Client: The target is the putative lipoprotein LprB from Mycobacterium bovis, and the binder is a nanobody.

Target sequence: CSDSGDNKPGATIPSTPANAEGRHGPFFPQCGGVSDQTVTELTRVTGLVNTAKNSVGCQWLAGGGILGPHFSFSWYRGSPIGRERKTEELSRASVEDINIDGHSGFIAIGNEPSLGDSLCEVGIQFSDDFIEWSVSFSQKPFPPPCDIAKELTRQSIANSK

Starting nanobody: EVKLVESGGGLVQPGGSLRLSCAASGGTISGYLMGWYRQTPGKQRDLVADITSGGVTNYGDSVKGRFTISRDNTKNTVYLQMNSLKPEDTAVYYCARLRPKHAGGFFYTLDYWGQGTQVTVSS

Backbone model:
């Protein structure tokens, strides 16, 4: 059978030829292993349509397109979480350190006129990879976005392999 | 830091026209999805229009046929031409820039938004 670049952090030697010291975290199933039903239950937004679904992420939208309620899971392989964090610091009302189930990352809150803290994004690092859940609402009332983003993240971590 | 500054609002009679501008500084609109939304006190946010980096437009049902979104990347500005205005169009209008989450361009998040410009349509 072909070992097409199994990446395992070496304790004593440089990594195999897939890349010299590239280290990937766990495998994340499609959508971080989170079902459409779970997204609907947690967000309480009905009529969500999964508008993008592939090996690196999923996005759910309702009526109103991207300026309506939107939720997404993203898996970034071989990308620095620090760059995403810096982007968040430029645009979000707050960005703070967070640890979820032993994994470090950031939690970011977006504030919008008239809605308040209607957006929350959680990014969590796994070696040279990270995942990110984004939760954004477009009308009141809405459940606390950061509670949802954290719970979606916990589920994706639990579903990872 | 990107700033979006809306202008062009004001008081207008029903049937009149206004043109809103959204000027960006500290960053570019090129490559980004840009949009307009509006908010009336006590009501939900209403999608007005958005425009992709490639110029594909989308409009809310209540404004289709009356409003036109456009962009001028060289002036780093997005426009909203509002014709046949109705009292129901009275709101604060906000400009937004959305960034892609992935290079594929299908995942977007709200990146920056402006502080808004008031449009009042009254007879």
């Amino acid at each position: 059978c072909s070992d097409s670049g199994d990446n395992k952090p070496g304790a004593t030697i440089p990594s195999t030829p897939a890349n010299a010291e590239g280290r990937h975290g766990p495998f994340f199933p499609q959508c971080g292993g989170v079902s459409d039903q779970t997204v609907t239950e947690l967000t309480r937004v009905t009529g969500l349509v999964n508008t993008a679904k592939n090996s690196v992420g999923c996005q759910w939208l309702a009526g109103g397109g991207i300026l309506g309620p939107h939720f997404s899971f993203s898996w970034y392989r071989g990308s620095p979480i620090g760059r995403e964090r810096k982007t968040e610091e430029l645009s979000r009302a707050s960005v703070e350190d967070i640890n979820i189930d032993g994994h470090s990352g950031f939690i970011a809150i977006g504030n919008e006129p008239s809605l308040g803290d209607s957006l929350c994004e959680v990014g969590i690092q796994f070696s040279d990879d990270f995942i990110e859940w984004s939760v954004s609402f477009s009308q009141k009332p809405f459940p606390p976005p950061c509670d949802i983003a954290k719970e979606l993240t916990r589920q994706s971590i639990a579903n990872s392999k | 830091e990107v700033k979006l500054v809306e202008s062009g609002g004001g008081l207008v009679q029903p049937g009149g026209s206004l043109r809103l501008s959204c000027a960006a500084s500290g960053g570019t609109i090129s490559g980004y999805l840009m949009g307009w939304y509006r908010q009336t006190p006590g009501k939900q946010r209403d999608l007005v229009a958005d425009i992709t980096s490639g110029g594909v437009t989308n409009y809310g049902d209540s404004v289709k046929g009356r409003f036109t979104i456009s962009r001028d990347n060289t002036k780093n500005t997005v426009y909203l031409q509002m014709n046949s205005l109705k009292p129901e169009d009275t709101a604060v209008y906000y400009c937004a820039r959305l960034r892609p989450k992935h290079a594929g361009g299908f995942f977007y998040t709200l990146d920056y938004w402006g502080q808004g410009t008031q449009v009042t349509v009254s007879s």

Consultant: The structures and binding effects are all model predictions, so experiments might show something different.

Client: Numbering each chain sequentially, how does the nanobody fare with Arg99Lys + Lys101Ile + Thr109Glu in CDR3?

Consultant: The calculation strongly disfavors it, and no reliable pose emerges. In the starting design, binder Arg99 and Lys101 between them form salt bridges to target Glu84, Glu88, Glu121 and Glu132. Removing a positive charge and adding a negative one near this acidic cluster may be responsible.

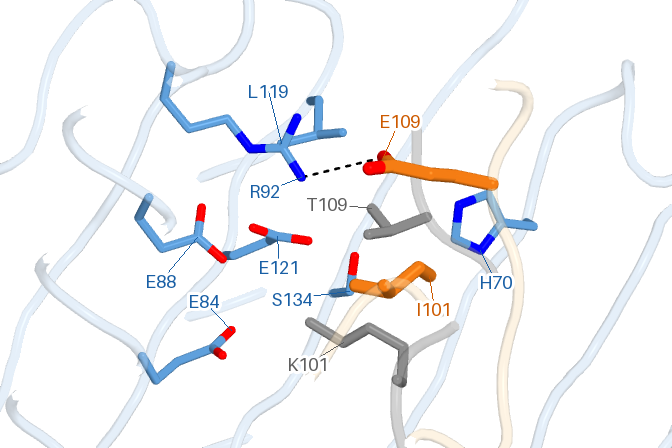
Lys101Ile + Thr109Glu near target Glu84, Glu88 and Glu121, with old side chains gray, new ones orange and target residues blue. In every panel, a dashed line is a polar contact in that particular model; the text goes by what most predictions agree on, which may be fewer bonds.

Client: What about His102Gly alone?

Consultant: It is favored and becomes the current lead. Histidine lies against target Val56, Ser74 and Tyr76, whereas glycine hydrogen-bonds to that tyrosine through its backbone. Binder Ala103 now reaches target Val56, and binder Lys101 adds a salt bridge to target Glu88, so the loop may settle better without the ring.

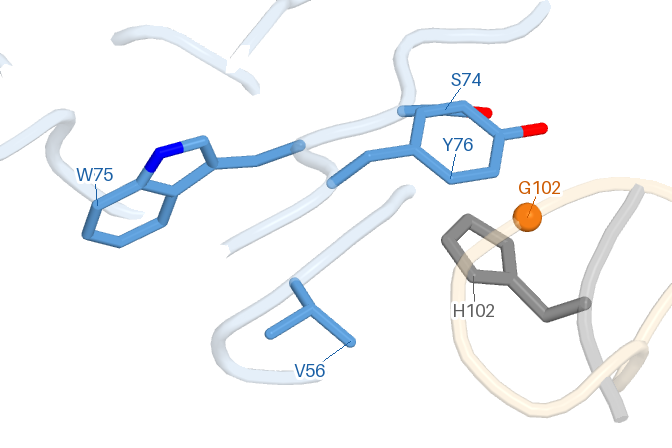
His102Gly beside target Val56, Ser74 and Tyr76.

Client: And Phe106His + Thr109His on that lead?

Consultant: This pair is disfavored. Binder His109 adds hydrogen bonds to target Glu121 and Ser134, but binder His106 keeps only Val56 of the target patch that phenylalanine covers. Salt bridges to target Glu84 and Glu112 also disappear elsewhere, and the losses may outweigh the new bonds.

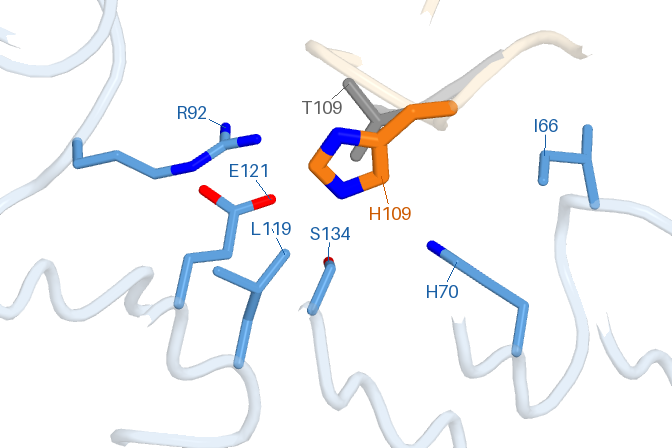
Thr109His among target His70, Arg92, Glu121 and Ser134.

Client: How does Leu98Tyr + Tyr108Phe + Asp111Ser do?

Consultant: The calculation disfavors it. Binder position 98 loosens its hold on target Ile66, and 108 loses a backbone hydrogen bond to target Gln59. Binder position 111 only grazes the surface either way.

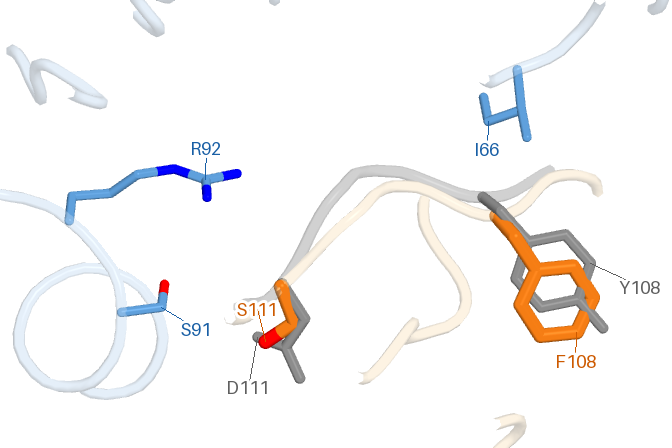
Tyr108Phe + Asp111Ser with target Ile66, Ser91 and Arg92.

Client: What happens with Gly102Tyr + Tyr112His?

Consultant: It comes out about level, so the lead stays. Binder Tyr102 keeps the backbone bond and adds packing against target Tyr76 and Arg83. In exchange, binder His112 lacks tyrosine's hydrogen bond to the target Leu90 backbone, and binder Lys101 loses salt bridges.

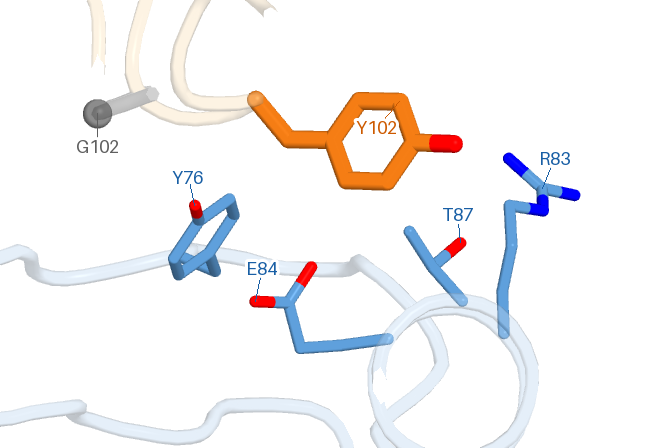
Gly102Tyr near target Tyr76 and Arg83, with the old binder laid onto the new pose.

Client: And Ala103Pro + Phe106Gly + Leu110Tyr?

Consultant: The calculation favors this variant, and all three changes carry forward. Binder Pro103 spreads over target Val56, Ser74 and Tyr76. Binder Tyr110 trades target Leu67 for His70 and Leu119, and its hydroxyl can explain a new hydrogen bond to target Glu112. These gains seem to outweigh the packing lost with binder Phe106, though no single change can be credited.

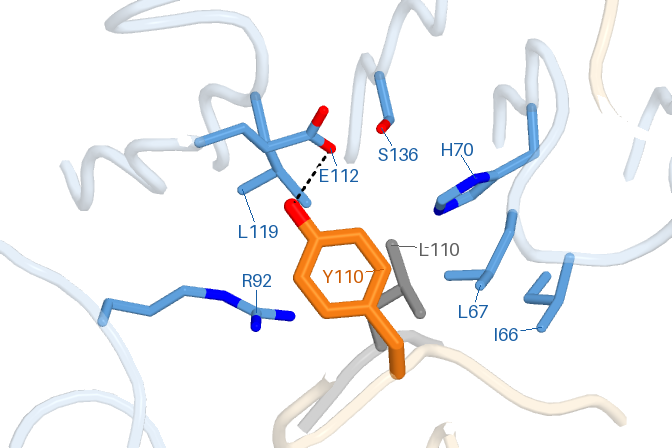
Leu110Tyr among target Leu67, His70, Glu112 and Leu119.

Client: What does Gly102Phe + Tyr110Glu + Asp111Gln do?

Consultant: It is heavily disfavored, and the nanobody adopts a different pose. Binder Phe102 lands around target Ala52 and Gln59, while binder Glu110 exchanges tyrosine's contacts for a hydrogen bond to target Ser91. Binder Gln111 finds no lasting partner.

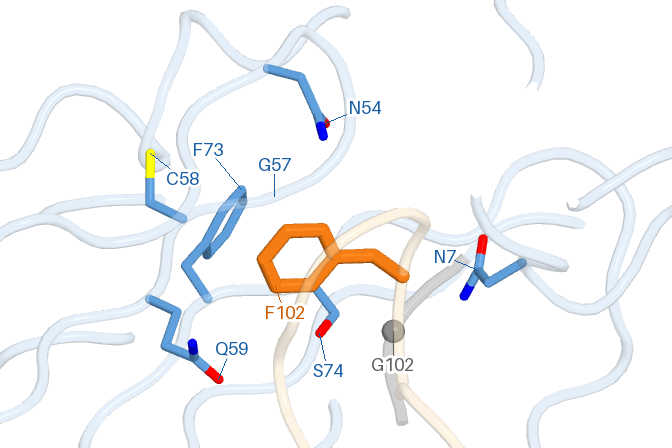
Gly102Phe near target Asn54, Gly57 and Gln59.

Client: How about Lys101Ile + Thr109Lys?

Consultant: The calculation has no real preference, so the lead is unchanged. The pose shifts, and binder Lys109 takes over the target glutamates from binder Lys101, leaving the new isoleucine against target Tyr76. Apparently either position can supply the charge.

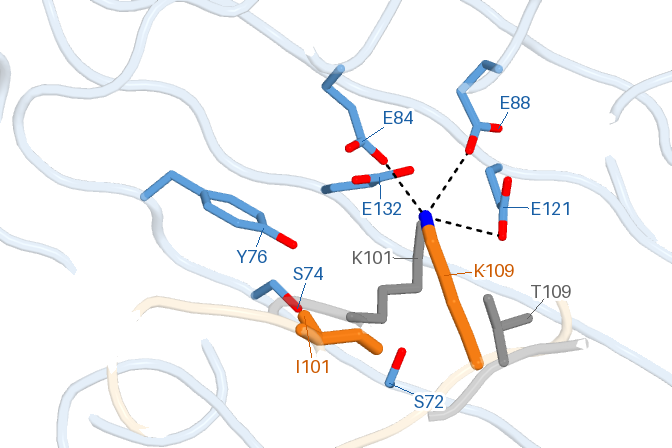
Lys101Ile + Thr109Lys with target Tyr76, Glu84, Glu88, Glu121 and Glu132.

Client: Where does Pro103Ile + Phe107Asn + Thr109Gln land?

Consultant: It is disfavored. Binder Ile103 loses proline's seat on the target strands, and binder Asn107 keeps target Gln59 but gives up Ala52 and Ser72. Binder Gln109 hydrogen-bonds to target His70 and Ser136, which seemingly cannot repay the lost ring packing.

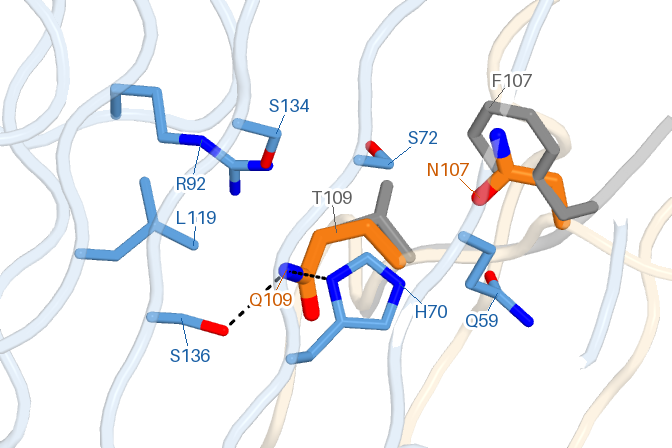
Phe107Asn + Thr109Gln near target Gln59, His70, Ser72 and Ser136.

Client: And Arg99Lys + Thr109Lys + Tyr110Ala?

Consultant: That variant is disfavored by a wide margin. With binder Lys101 still present, Lys109 goes to target His70, Ser134 and Ser136 instead of the glutamates. The small binder Ala110 loses tyrosine's packing and hydrogen bonds, although Lys99 preserves the salt bridge to target Glu88.

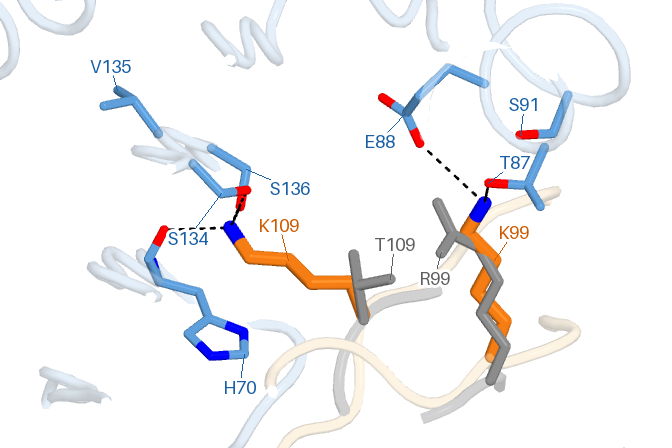
Arg99Lys + Thr109Lys with target His70, Glu88, Ser134 and Ser136.

Client: What comes of Asn58Arg + Tyr110Gln?

Consultant: The calculation slightly favors it, making it the current lead. Binder Gln110 rests against target Leu67 and Leu119 and hydrogen-bonds to His70 and Ser136, so its amide-tipped chain may suit this partly oily, partly polar site. Binder position 58, in CDR2, has no persistent contact before or after, leaving its contribution unclear.

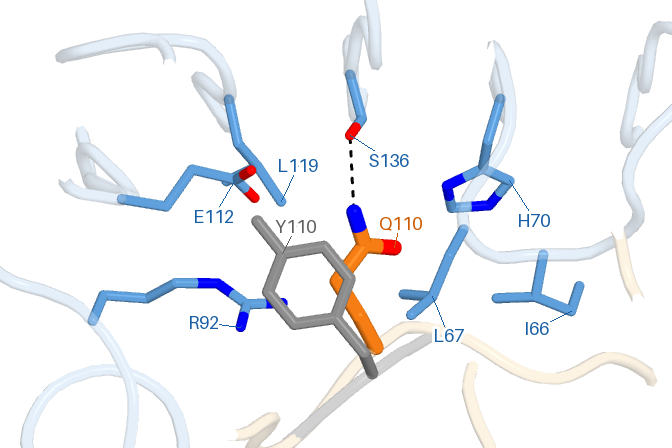
Tyr110Gln among target Leu67, His70, Leu119 and Ser136.

Client: What about Lys101Ile by itself?

Consultant: The result is roughly neutral, and the change is not kept. The salt bridges from binder position 101 vanish, leaving isoleucine against target Glu132. Framework contacts rearrange too, but the contacts do not explain why losing the charge costs so little.

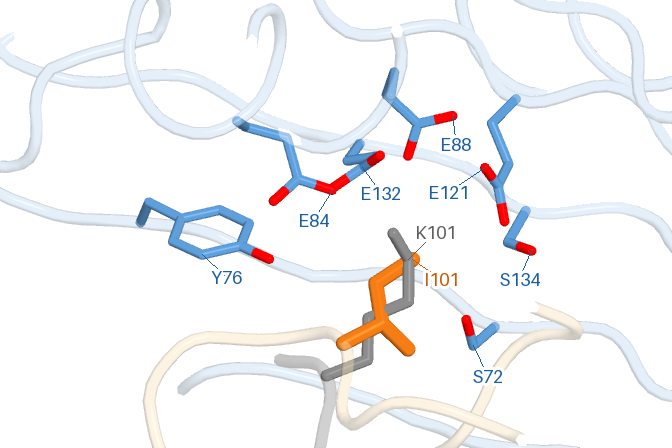
Lys101Ile beside target Glu84, Glu88, Glu121 and Glu132.

Client: How does Phe107His + Asp111Thr + Tyr112Leu compare?

Consultant: It is disfavored relative to the current lead. Binder His107 retains only target Gln59, and binder Leu112 loses the hydrogen bond to the target Leu90 backbone. Binder Thr111 sits closer to target Ser91, probably too little to make up for the large aromatic rings.

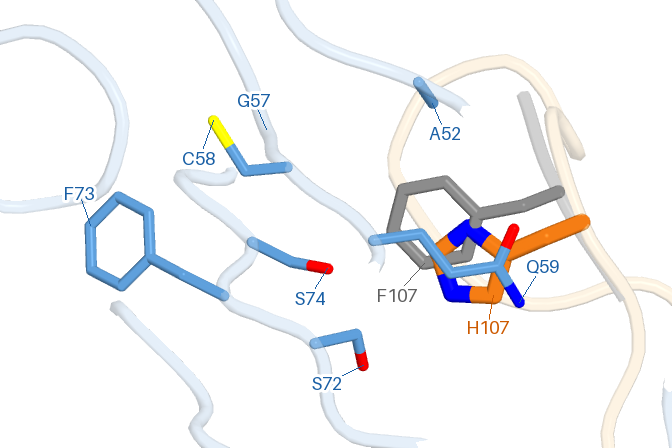
Phe107His near target Ala52, Gly57, Gln59 and Ser72.

Client: And Lys101Ile + Pro103Ala + Thr109Lys?

Consultant: This one is favored and takes over as the current lead. Where threonine only brushes the surface, binder Lys109 forms salt bridges with target Glu84, Glu88, Glu121 and Glu132. Binder Ile101 and Ala103 make just glancing contact. The same charge relocation is neutral on the earlier lead, so its value may depend on neighbors such as binder positions 103 and 110.

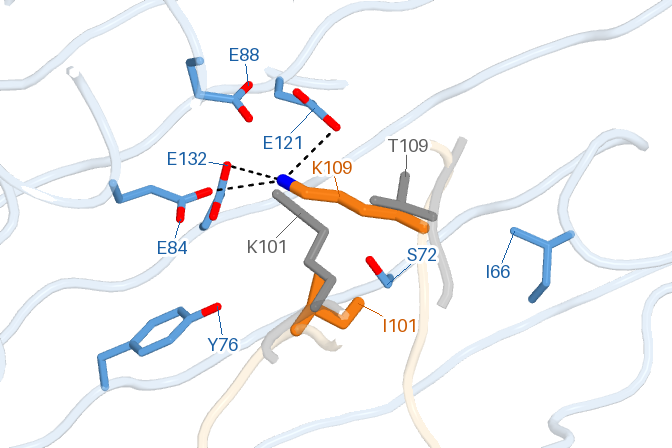
Lys101Ile + Thr109Lys among target Tyr76, Glu84, Glu88, Glu121 and Glu132.

Client: What does Pro100Leu + Gly105Pro + Gln110Tyr give?

Consultant: It is probably disfavored, so the lead holds. Neither binder Leu100 nor Pro105 engages the target steadily, and binder Tyr110 has the same partners as glutamine. Framework contacts shuffle without revealing a clear cause.

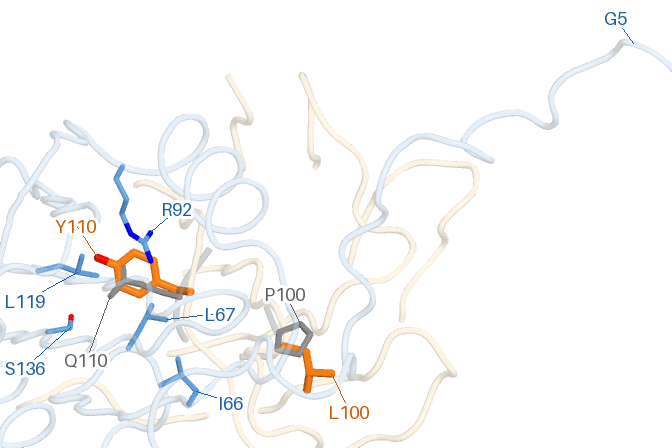
Pro100Leu + Gln110Tyr with target Leu67, Arg92 and Leu119.

Client: And Lys109Ile alone?

Consultant: The calculation disfavors it sharply and finds no dependable pose. Isoleucine cannot replace lysine's salt bridges to the target glutamates. With binder position 101 already uncharged, this lead appears to rely on Lys109 as its anchor.

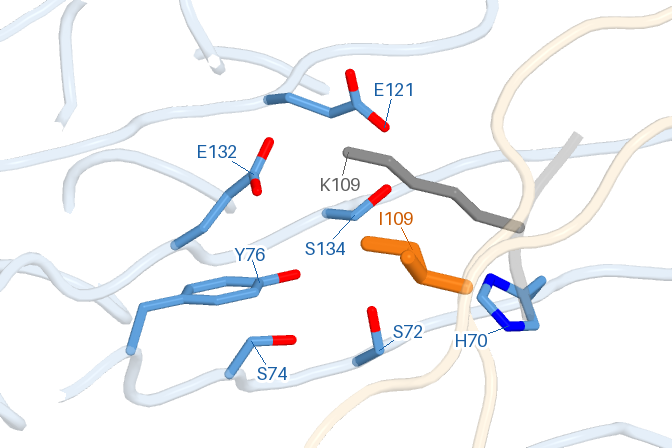
Lys109Ile near target Tyr76, Glu121 and Glu132.

Client: What if the only change is Ala103Pro?

Consultant: It is essentially a tie, and alanine stays. Proline fits more closely against target Val56, Trp75 and Tyr76, but that extra packing brings no evident predicted benefit.

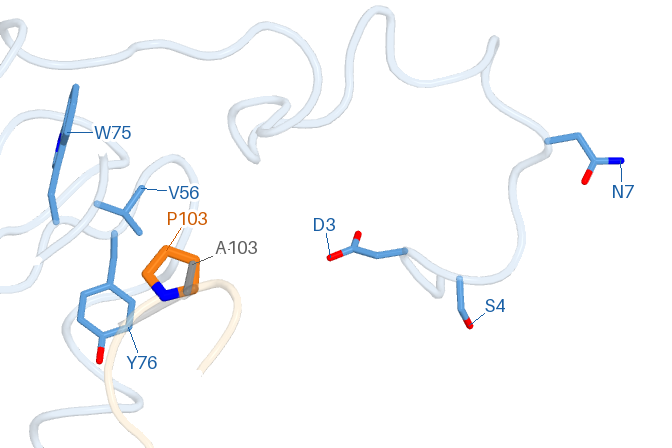
Ala103Pro beside target Val56, Trp75 and Tyr76.

Client: How does Arg99His + Gly102Leu + Gln110Trp fare?

Consultant: It is strongly disfavored, with no trustworthy pose to inspect. A mostly neutral histidine would likely forfeit arginine's salt bridge to target Glu88, and the bulkier leucine and tryptophan might crowd the interface, but that is conjecture.

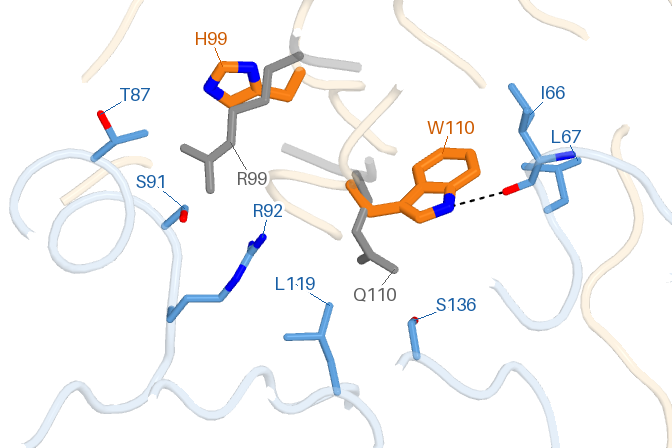
Arg99His + Gln110Trp near target Leu67, Thr87, Arg92 and Leu119.

Client: And Arg99Lys + Ala103Pro + Gln110Leu?

Consultant: The calculation heavily disfavors it. Binder Lys99 still pairs with target glutamates, while binder Leu110 keeps target Leu67 but loses Leu119, and some framework hydrogen bonds go. These differences hardly explain so large a drop. Since Ala103Pro alone is neutral, suspicion falls on the other changes.

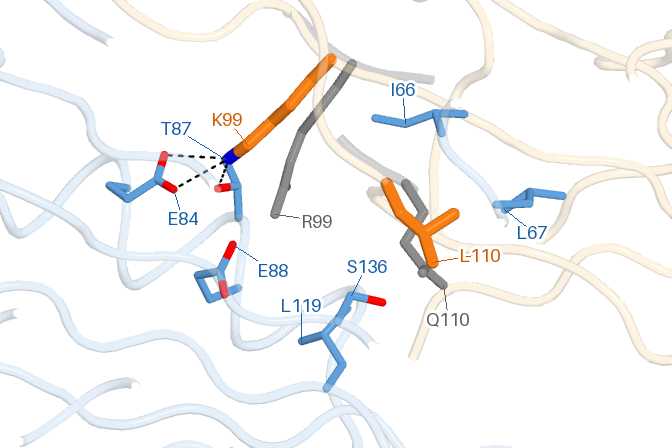
Arg99Lys + Gln110Leu with target Leu67, Glu84, Glu88 and Leu119.

Client: Which design is best overall?

Consultant: It is the current lead, which the calculation favors greatly over the start. It carries Asn58Arg + Lys101Ile + His102Gly + Phe106Gly + Thr109Lys + Leu110Gln, and its interface is predicted with confidence.

Final nanobody: EVKLVESGGGLVQPGGSLRLSCAASGGTISGYLMGWYRQTPGKQRDLVADITSGGVTRYGDSVKGRFTISRDNTKNTVYLQMNSLKPEDTAVYYCARLRPIGAGGGFYKQDYWGQGTQVTVSS

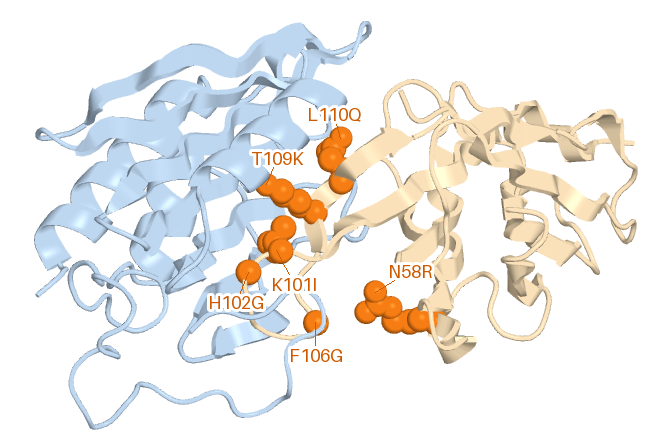
The whole final complex, with the target pale blue, the binder pale orange and side chains that differ from the start as orange spheres.

Client: So what does this target want from a binder?

Consultant: The predictions favor a lysine reaching the cluster of target Glu84, Glu88, Glu121 and Glu132, supplied in the best design by binder position 109, with Arg99 also pairing with target Glu88. They prefer glycine to histidine at binder position 102, where the backbone bonds to target Tyr76. At binder position 110 they lean toward glutamine or tyrosine, polar side chains long enough to meet target Leu119.

The favored designs also keep large aromatics: binder Phe107 over target Ala52 and its neighbors, and binder Tyr112 bonded to the target Leu90 backbone. Binder Leu98 and Tyr108 cover target Ile66, while the framework's Tyr37, Arg45 and Trp113 surround target Leu67, with the arginine also bridging to target Glu112.

The clearest thing to avoid in the predictions is losing the charge at binder position 109 once 101 is uncharged. Variants that replace binder Arg99, put a smaller polar residue at 107, or place alanine, glutamate or tryptophan at 110 are also disfavored, as is the one restoring leucine there. Those changes always come with others, so their individual costs remain uncertain.